The target is a bacterial cytoplasmic protein, shown here as a chain that may be only one domain of the whole.

Target sequence: MINHFEEAHRFSRFNRKSLESDSTCGCFYCIEIYHPEKIDDWADEDENTAICPYCGIDSVIGESSGYPITKEFLKSMHEVWF

The binder is a nanobody, a single antibody domain that reaches its target mainly through three loops, CDR1, CDR2 and CDR3. Its residues are numbered sequentially along the chain shown.

Starting nanobody: QVQLQESGGGLVQPGGSLRLSCAASGSPISKNVNGWYRQVPGKERELVATITTSGKTIFADSARGRFTISRGNAKNTVYLQMNNLKPEDTAVYYCWSLKSSYGYPITWGQGTQVTVSS

The site is mostly loops on the target, with His9 contributed by a helix. In the starting model, the nanobody's CDR2 lies over the target's acidic Asp40 and Asp41 and the stretch from Ile51 to Cys55. Its CDR3 covers the target's His9, Arg13, Ile57, Asp58 and Phe82, and binder Tyr37, in the framework, meets the target's Tyr29. The surface therefore mixes negative charge, exposed backbone and greasy or aromatic patches.

Everything here is computed, not measured: a structure prediction model builds each complex, and each mutation's effect comes from comparing how favorably the model rates the interfaces. Each trial starts from the current lead, the best design so far.

Problem: Trial 1 makes three mutations in CDR2 of the starting design: T50A, T52S and I58T. What happens to predicted binding?

Solution: The variant is far less likely to bind, by the model, so the starting design remains the current lead. Binder Thr50 had hydrogen-bonded through its side chain to the backbone of the target's Cys55, Thr52 had bonded to Asp41, and Ile58 had packed on Pro53 and Tyr54. The model now finds no dependable placement. Losing the Thr50 hydroxyl may contribute, but the three changes cannot be separated.

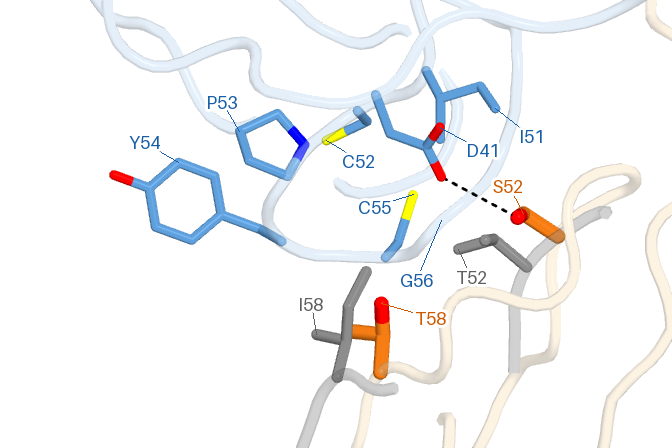
Close-up of I58T and T52S, with the old side chains gray, the new ones orange and target residues including Asp41, Pro53, Tyr54 and Cys55 in blue. These views use one predicted model apiece and draw its polar contacts as dashes; the text goes by what most predictions agree on, which may be fewer bonds.

Problem: Trial 2 combines S54N in CDR2 with S101G, Y102R and I106E in CDR3. Does the interface gain or lose?

Solution: The modelled interaction gets stronger, and all four mutations carry forward in the new current lead. Binder Asn54 keeps the bond to the target's Asp41 and adds one to the backbone of Trp42. Gly101 gives up its side-chain contacts but keeps backbone hydrogen bonds to His9 and Asp58. Arg102 forms a salt bridge with Asp44, despite sitting near the like-charged Arg13, and Glu106 hydrogen-bonds to Tyr29. The new opposite-charge pair probably helps, though no single change can take the credit.

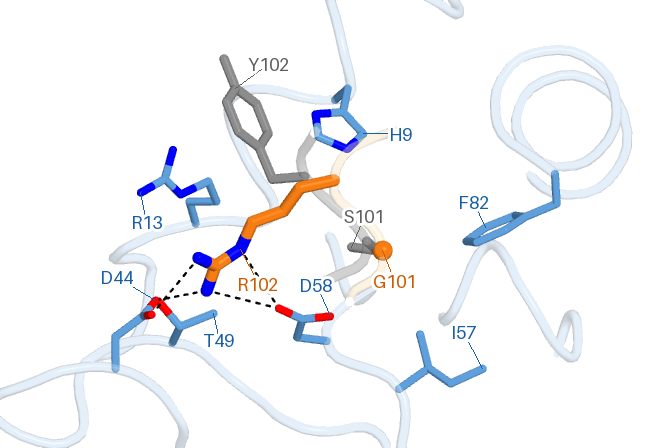
Close-up of S101G and Y102R, with target residues including His9, Arg13, Asp44 and Asp58.

Problem: Trial 3 introduces T50W and T52N in CDR2, plus S100H and R102M in CDR3. How does the quartet fare?

Solution: It is expected to be a much weaker binder, and the current lead stays. In the lead, binder Thr50 bonds to the backbone of the target's Cys55, Thr52 bonds to Asp41, and Arg102 pairs with Asp44; Ser100 makes only slight contact with Asp58. None of this survives in a trustworthy model. Tryptophan is far bulkier than threonine, which may be too much at position 50, but the trial does not isolate it.

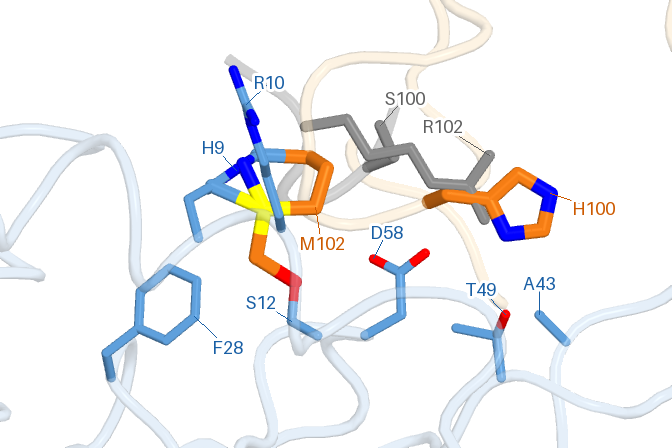
Close-up of R102M and S100H, with target residues including His9, Phe28 and Asp58.

Problem: Trial 4 tests T50M and N54I in CDR2 together with G101E in CDR3. What does the model make of them?

Solution: The modelled interaction gets much weaker, and the lead is unchanged. Binder Thr50 and Asn54 both use polar side chains to reach target backbone, at Cys55 and Trp42 respectively, and Asn54 also bonds to Asp41. Methionine and isoleucine cannot replace those hydrogen bonds, a likely part of the problem. Gly101 changes too, so the blame remains shared.

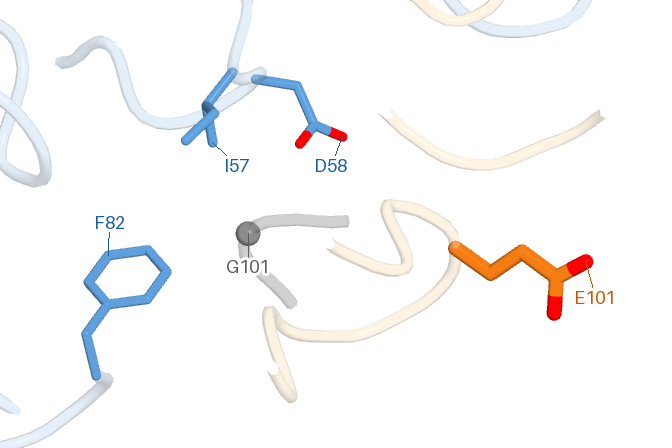
Close-up of G101E, the variant laid onto the earlier design's pose, with the target's Ile57, Asp58 and Phe82.

Problem: Trial 5 places N54D in CDR2 and L98Q, S100T and G103L in CDR3. Is the result a better binder?

Solution: No; by the model it is far less likely to bind, and the lead stands. The lead's Asn54 bonds to the target's Asp41, and its Leu98 packs on Ile57, while Ser100 and Gly103 contribute little contact. Aspartate at 54 would put a negative charge beside the negative Asp41, a plausible source of repulsion. With four changes at once, that remains only one candidate.

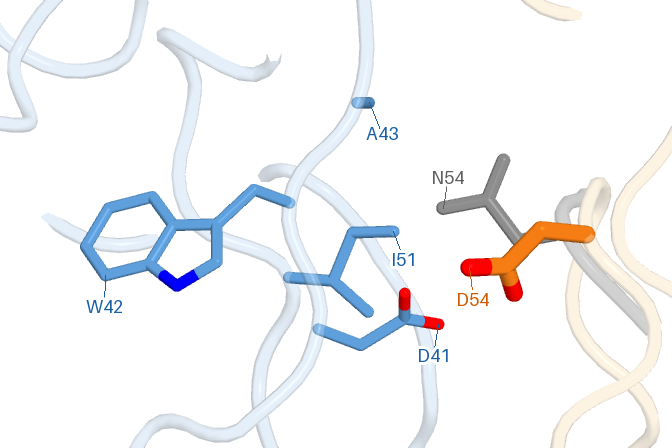
Close-up of N54D, the variant laid onto the earlier design's pose, with the target's Asp41, Trp42, Ala43 and Ile51.

Problem: Trial 6 makes one mutation, T50D, in CDR2. Can aspartate stand in for threonine here?

Solution: Not according to the model: the variant is expected to be a much weaker binder, and the lead is kept. Threonine's side chain hydrogen-bonds to the backbone of the target's Cys55 and packs against that residue. With aspartate, the complex loses its confident arrangement. Because nothing else changes, the effect belongs to this substitution. A full negative charge probably suits this spot less well than a small, neutral hydroxyl.

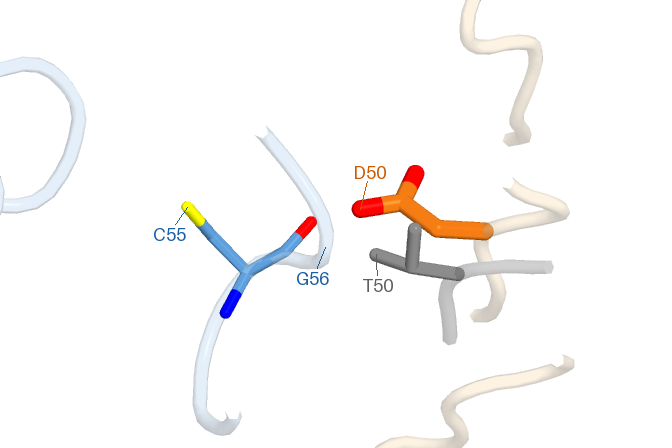
Close-up of T50D, with the target's Cys55 and Gly56.

Problem: Trial 7 spans all three loops, with V33P in CDR1, N54W in CDR2, and G101H and R102N in CDR3. What follows?

Solution: Predicted binding drops sharply, and the lead remains in place. The lead's Val33 packs on the target's Gly56 and Ile57, Asn54 bonds to Asp41 and the Trp42 backbone, Gly101 makes backbone bonds to His9 and Asp58, and Arg102 pairs with Asp44. Asparagine at 102 has no charge with which to keep that pairing, one possible reason among several.

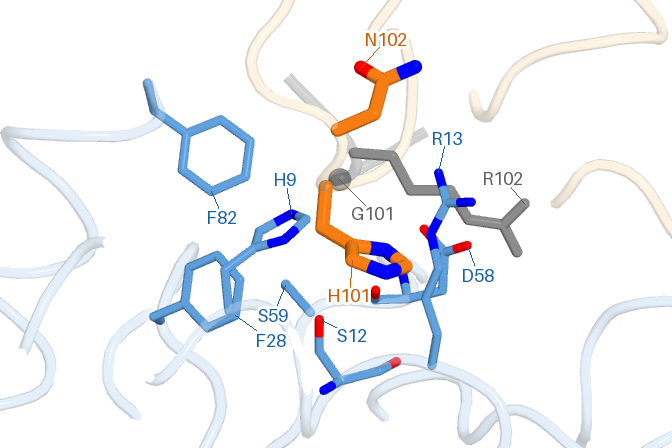
Close-up of G101H and R102N, with target residues including His9, Arg13, Phe28 and Asp58.

Problem: Trial 8 changes only CDR3 residue 98, with L98F. Does a larger, aromatic side chain help?

Solution: The modelled interaction gets weaker, so leucine stays. Phenylalanine actually touches more of the target, packing on Tyr29 and Phe82 as well as Ile57, and binder Ser100 gains a bond to Asp58. In exchange, Gly101 loses its backbone bonds to His9 and Asp58. The extra bulk may disturb the neighboring loop, so more contact at one residue need not mean a better interface.

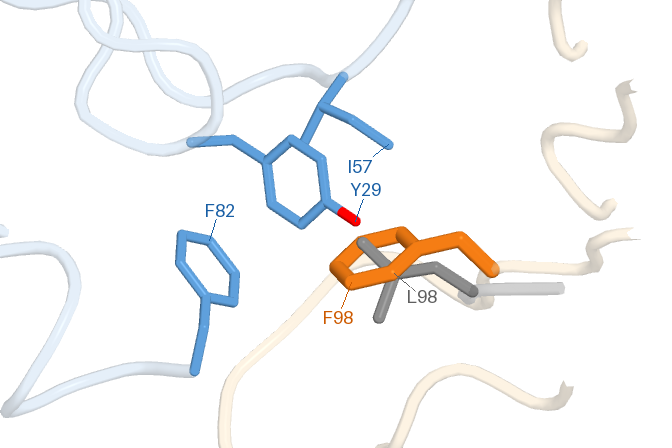
Close-up of L98F, with the target's Tyr29, Ile57 and Phe82.

Problem: Trial 9 joins T50L in CDR2 to L98F, S100V and R102S in CDR3. How does the combination rate?

Solution: It is much less likely to bind, by the model, and is set aside. Binder Thr50 had bonded to the backbone of the target's Cys55, Leu98 had packed on Ile57, and Arg102 had paired with Asp44. No reliable interface replaces them. Leucine lacks the polar group that Thr50 uses, which may matter, but the other three mutations cloud the reading.

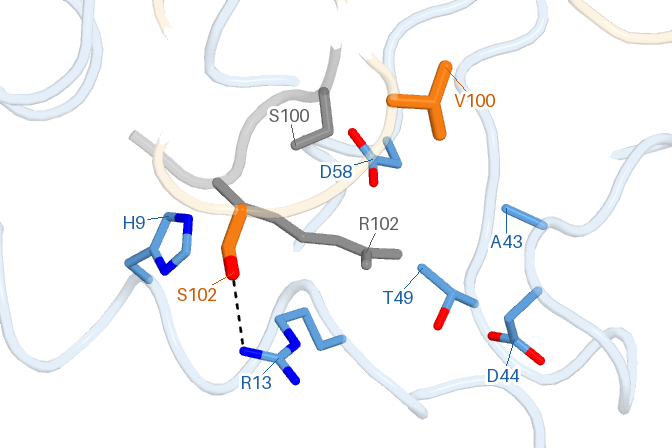
Close-up of R102S and S100V, with target residues including His9, Arg13, Asp44 and Asp58.

Problem: Trial 10 brings T52R and I58W into CDR2, and G101L and R102Q into CDR3. Can the interface accommodate them?

Solution: The model says no: this is expected to be a far weaker binder, and the lead holds. Thr52 had bonded to the target's Asp41, Ile58 had packed on Pro53 and Tyr54, Gly101 had made backbone bonds, and Arg102 had held Asp44. Three of the four newcomers are bulkier than the residues they replace, so crowding is a reasonable suspicion, not a demonstrated cause.

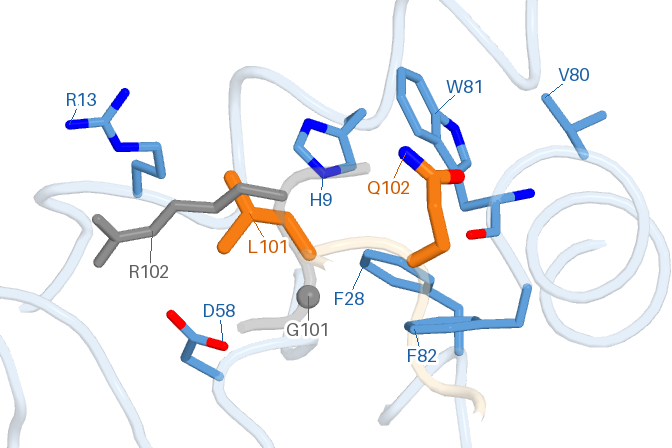
Close-up of G101L and R102Q, the variant laid onto the earlier design's pose, with target residues including His9, Phe28, Asp58 and Trp81.

Problem: Trial 11 puts N54K and K56H in CDR2 and S100K in CDR3. Do the added lysines help near so many target aspartates?

Solution: The modelled interaction gets much weaker, and the lead is not replaced. In the lead, binder Lys56 forms a salt bridge with the target's Asp40 and packs on Asp41, while Asn54 bonds to Asp41 and the backbone of Trp42. Histidine is usually less positively charged than lysine, so the swap at 56 may weaken that pairing. The trial cannot separate it from the other two.

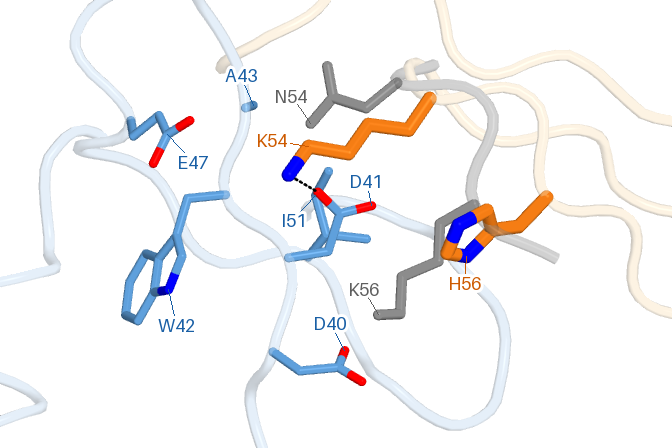
Close-up of N54K and K56H, with target residues including Asp40, Asp41, Trp42 and Glu47.

Problem: Trial 12 combines N32Y in CDR1 with G101R and R102F in CDR3. What does shifting the arginine by one position do?

Solution: Predicted binding falls by a large margin, and the lead carries on. Yet Arg101 gains plenty: a salt bridge with the target's Asp58, a hydrogen bond to Ser12 and broad packing. Phe102 packs only on His9 and loses the pairing with Asp44, binder Thr52 loses its bond to Asp41, and residue 32 has no steady contact before or after. Arg101 also lies near the like-charged Arg13, a possible penalty, but the contacts do not fully explain so large a drop.

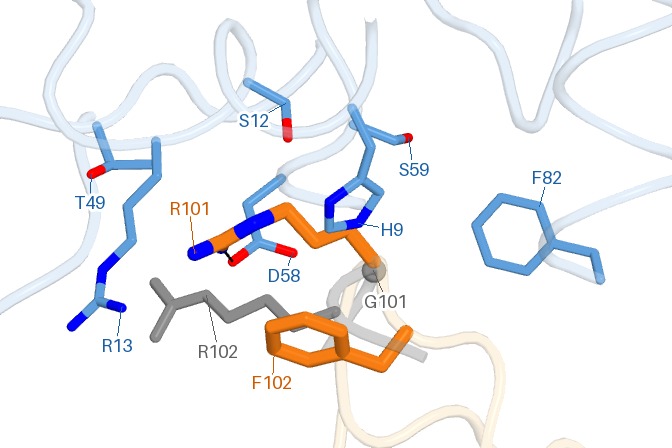
Close-up of G101R and R102F, with target residues including His9, Ser12, Arg13 and Asp58.

Problem: Trial 13 tests G101Q alone, in CDR3. Can this glycine take on a polar side chain?

Solution: The variant is less likely to bind, by the model, and glycine is retained. Gly101 offers its backbone to the target's His9 and Asp58; Gln101 loses both hydrogen bonds and only grazes Arg13. This time the effect can be assigned to position 101. The added side chain probably needs room that glycine leaves free.

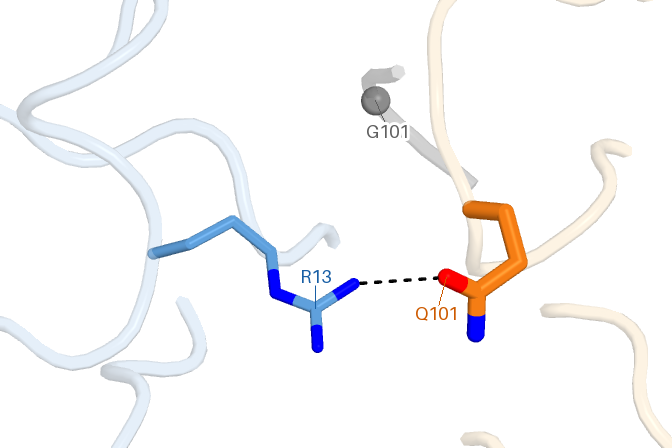
Close-up of G101Q, the old binder laid onto the new pose, with the target's Arg13.

Problem: Trial 14 makes the single CDR2 mutation T52E. How does glutamate compare with threonine?

Solution: It is expected to be a much weaker binder, and the lead keeps its threonine. Thr52 hydrogen-bonds to the target's Asp41 and packs on Gly56, whereas the glutamate variant has no confidently predicted interface. Glutamate would bring a negative charge toward the negative Asp41, so repulsion is the likely explanation.

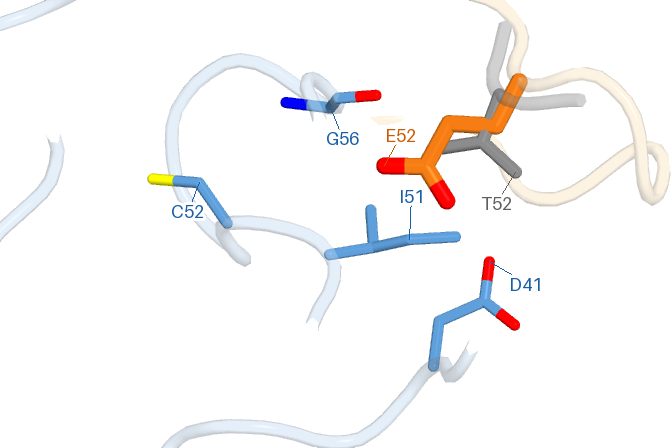
Close-up of T52E, the variant laid onto the earlier design's pose, with the target's Asp41, Ile51, Cys52 and Gly56.

Problem: Trial 15 pairs V33T in CDR1 with Y104W and P105E in CDR3. What changes at the interface?

Solution: The modelled interaction gets stronger, and all three mutations enter the new current lead. Residue 104 previously had no steady contact; as tryptophan it packs on the target's His9, Phe28, Ser59, Trp81 and Phe82 and bonds to Asp58. Thr33 gains a side-chain bond to the backbone of Gly56, while residue 105 touches nothing steadily in either version. Gly101's backbone bonds to His9 and Asp58 disappear. A broad aromatic side chain on a largely aromatic patch is the likeliest benefit, though the changes came together.

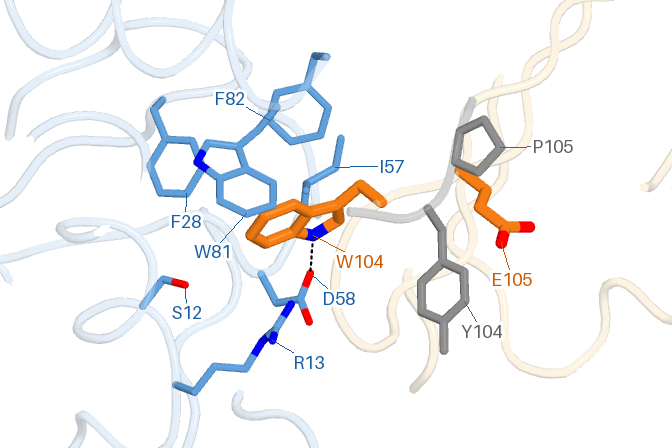
Close-up of Y104W and P105E, with target residues including Phe28, Asp58, Trp81 and Phe82.

Problem: Trial 16 returns to CDR3 residue 98 with L98V alone. What does trimming this greasy side chain do?

Solution: The variant is more likely to bind, by the model, and valine joins the current lead. Leu98 packs on the target's Ile57 and Phe82; Val98 keeps only Ile57, while binder Thr33 now packs on Ile57 too. The smaller side chain may simply fit its surroundings better, since the contact list alone does not account for the gain.

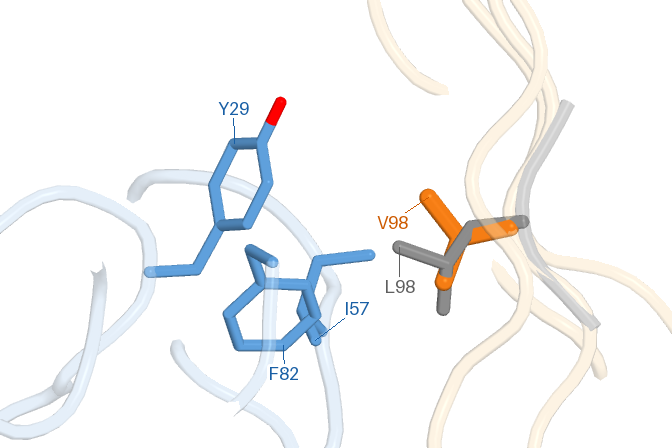
Close-up of L98V, with the target's Tyr29, Ile57 and Phe82.

Problem: Trial 17 makes T53G in CDR2. How much does this side chain matter?

Solution: Very little: predicted binding is essentially unchanged, and the lead keeps Thr53. That threonine only brushes the target's Ala43 and Ile51. Glycine has no steady contact, and neighboring Thr52 loses its packing on Ile51. A side chain that contributes so little can probably be removed at little cost.

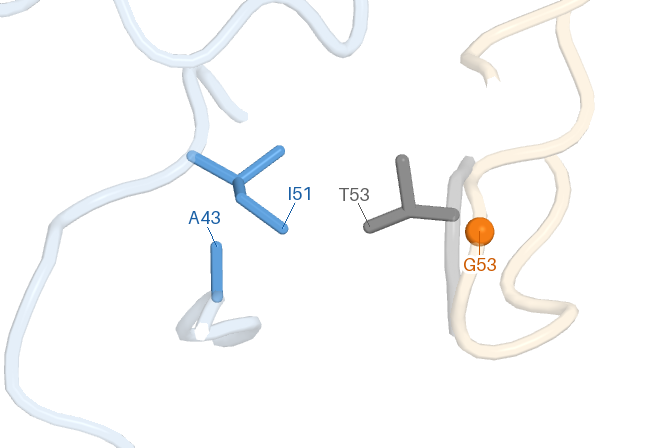
Close-up of T53G, with the target's Ala43 and Ile51.

Problem: Trial 18 replaces the CDR3 tryptophan with isoleucine, W104I. Is any greasy side chain enough at this position?

Solution: Apparently not: the modelled interaction gets much weaker, and tryptophan stays. Isoleucine still packs on the target's Phe28, Trp81 and Phe82, but it loses His9, Ser59 and the hydrogen bond to Asp58. Binder Arg102 also moves up against the like-charged Arg13. Isoleucine has neither the aromatic breadth nor the polar group of tryptophan, which probably explains much of the loss.

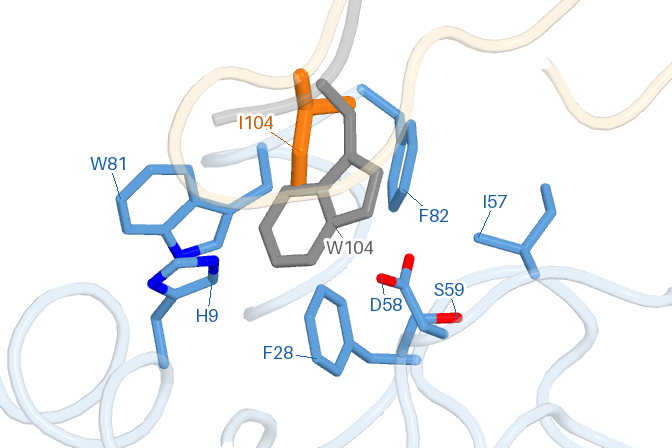
Close-up of W104I, with target residues including His9, Phe28, Asp58, Trp81 and Phe82.

The overall best is the lead from trial 16, predicted to bind far better than the starting nanobody. It carries V33T, S54N, L98V, S101G, Y102R, Y104W, P105E and I106E.

Final nanobody: QVQLQESGGGLVQPGGSLRLSCAASGSPISKNTNGWYRQVPGKERELVATITTNGKTIFADSARGRFTISRGNAKNTVYLQMNNLKPEDTAVYYCWSVKSGRGWEETWGQGTQVTVSS

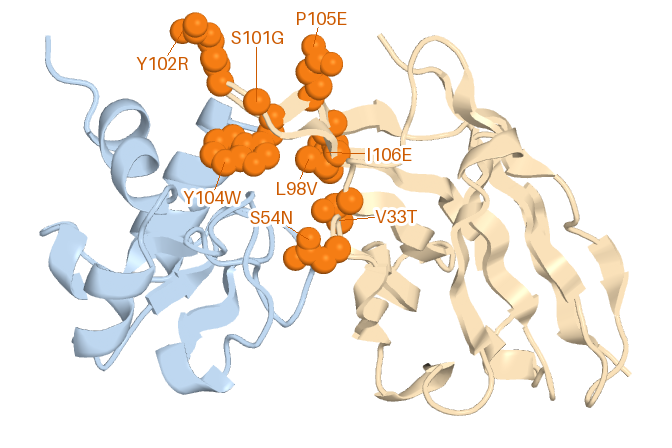
The whole final complex, with the target pale blue, the binder pale orange and the side chains that differ from the start shown as orange spheres.

What does this target want from a binder? The predictions favor a broad aromatic side chain at binder position 104, over the target's Phe28, Trp81 and Phe82 and within reach of Asp58; isoleucine alone there costs a great deal. In CDR2, they favor threonine at 50, small, neutral and able to bond to the Cys55 backbone, and threonine at 52, beside Asp41. Aspartate at 50 and glutamate at 52 each fail alone, so negative charge is best avoided at both. The other replacements there also fail, but always in company.

At 98, a compact greasy residue facing Ile57 is favored: valine over leucine, and leucine over phenylalanine. At 101, glycine looks safest, since glutamine alone weakens the prediction and larger groups appear only in failing combinations.

Other preferences are more tentative. Asparagine at 54, lysine at 56 and arginine at 102 make sensible polar or charged contacts with the target's acidic side, and every trial that replaces them does badly, but never one at a time. Isoleucine at 58, against Pro53 and Tyr54, rests on similar evidence. Threonine at 33 and glutamate at 106 arrived in successful groups, so their own shares are unknown. Position 53 appears free to vary, at least to glycine.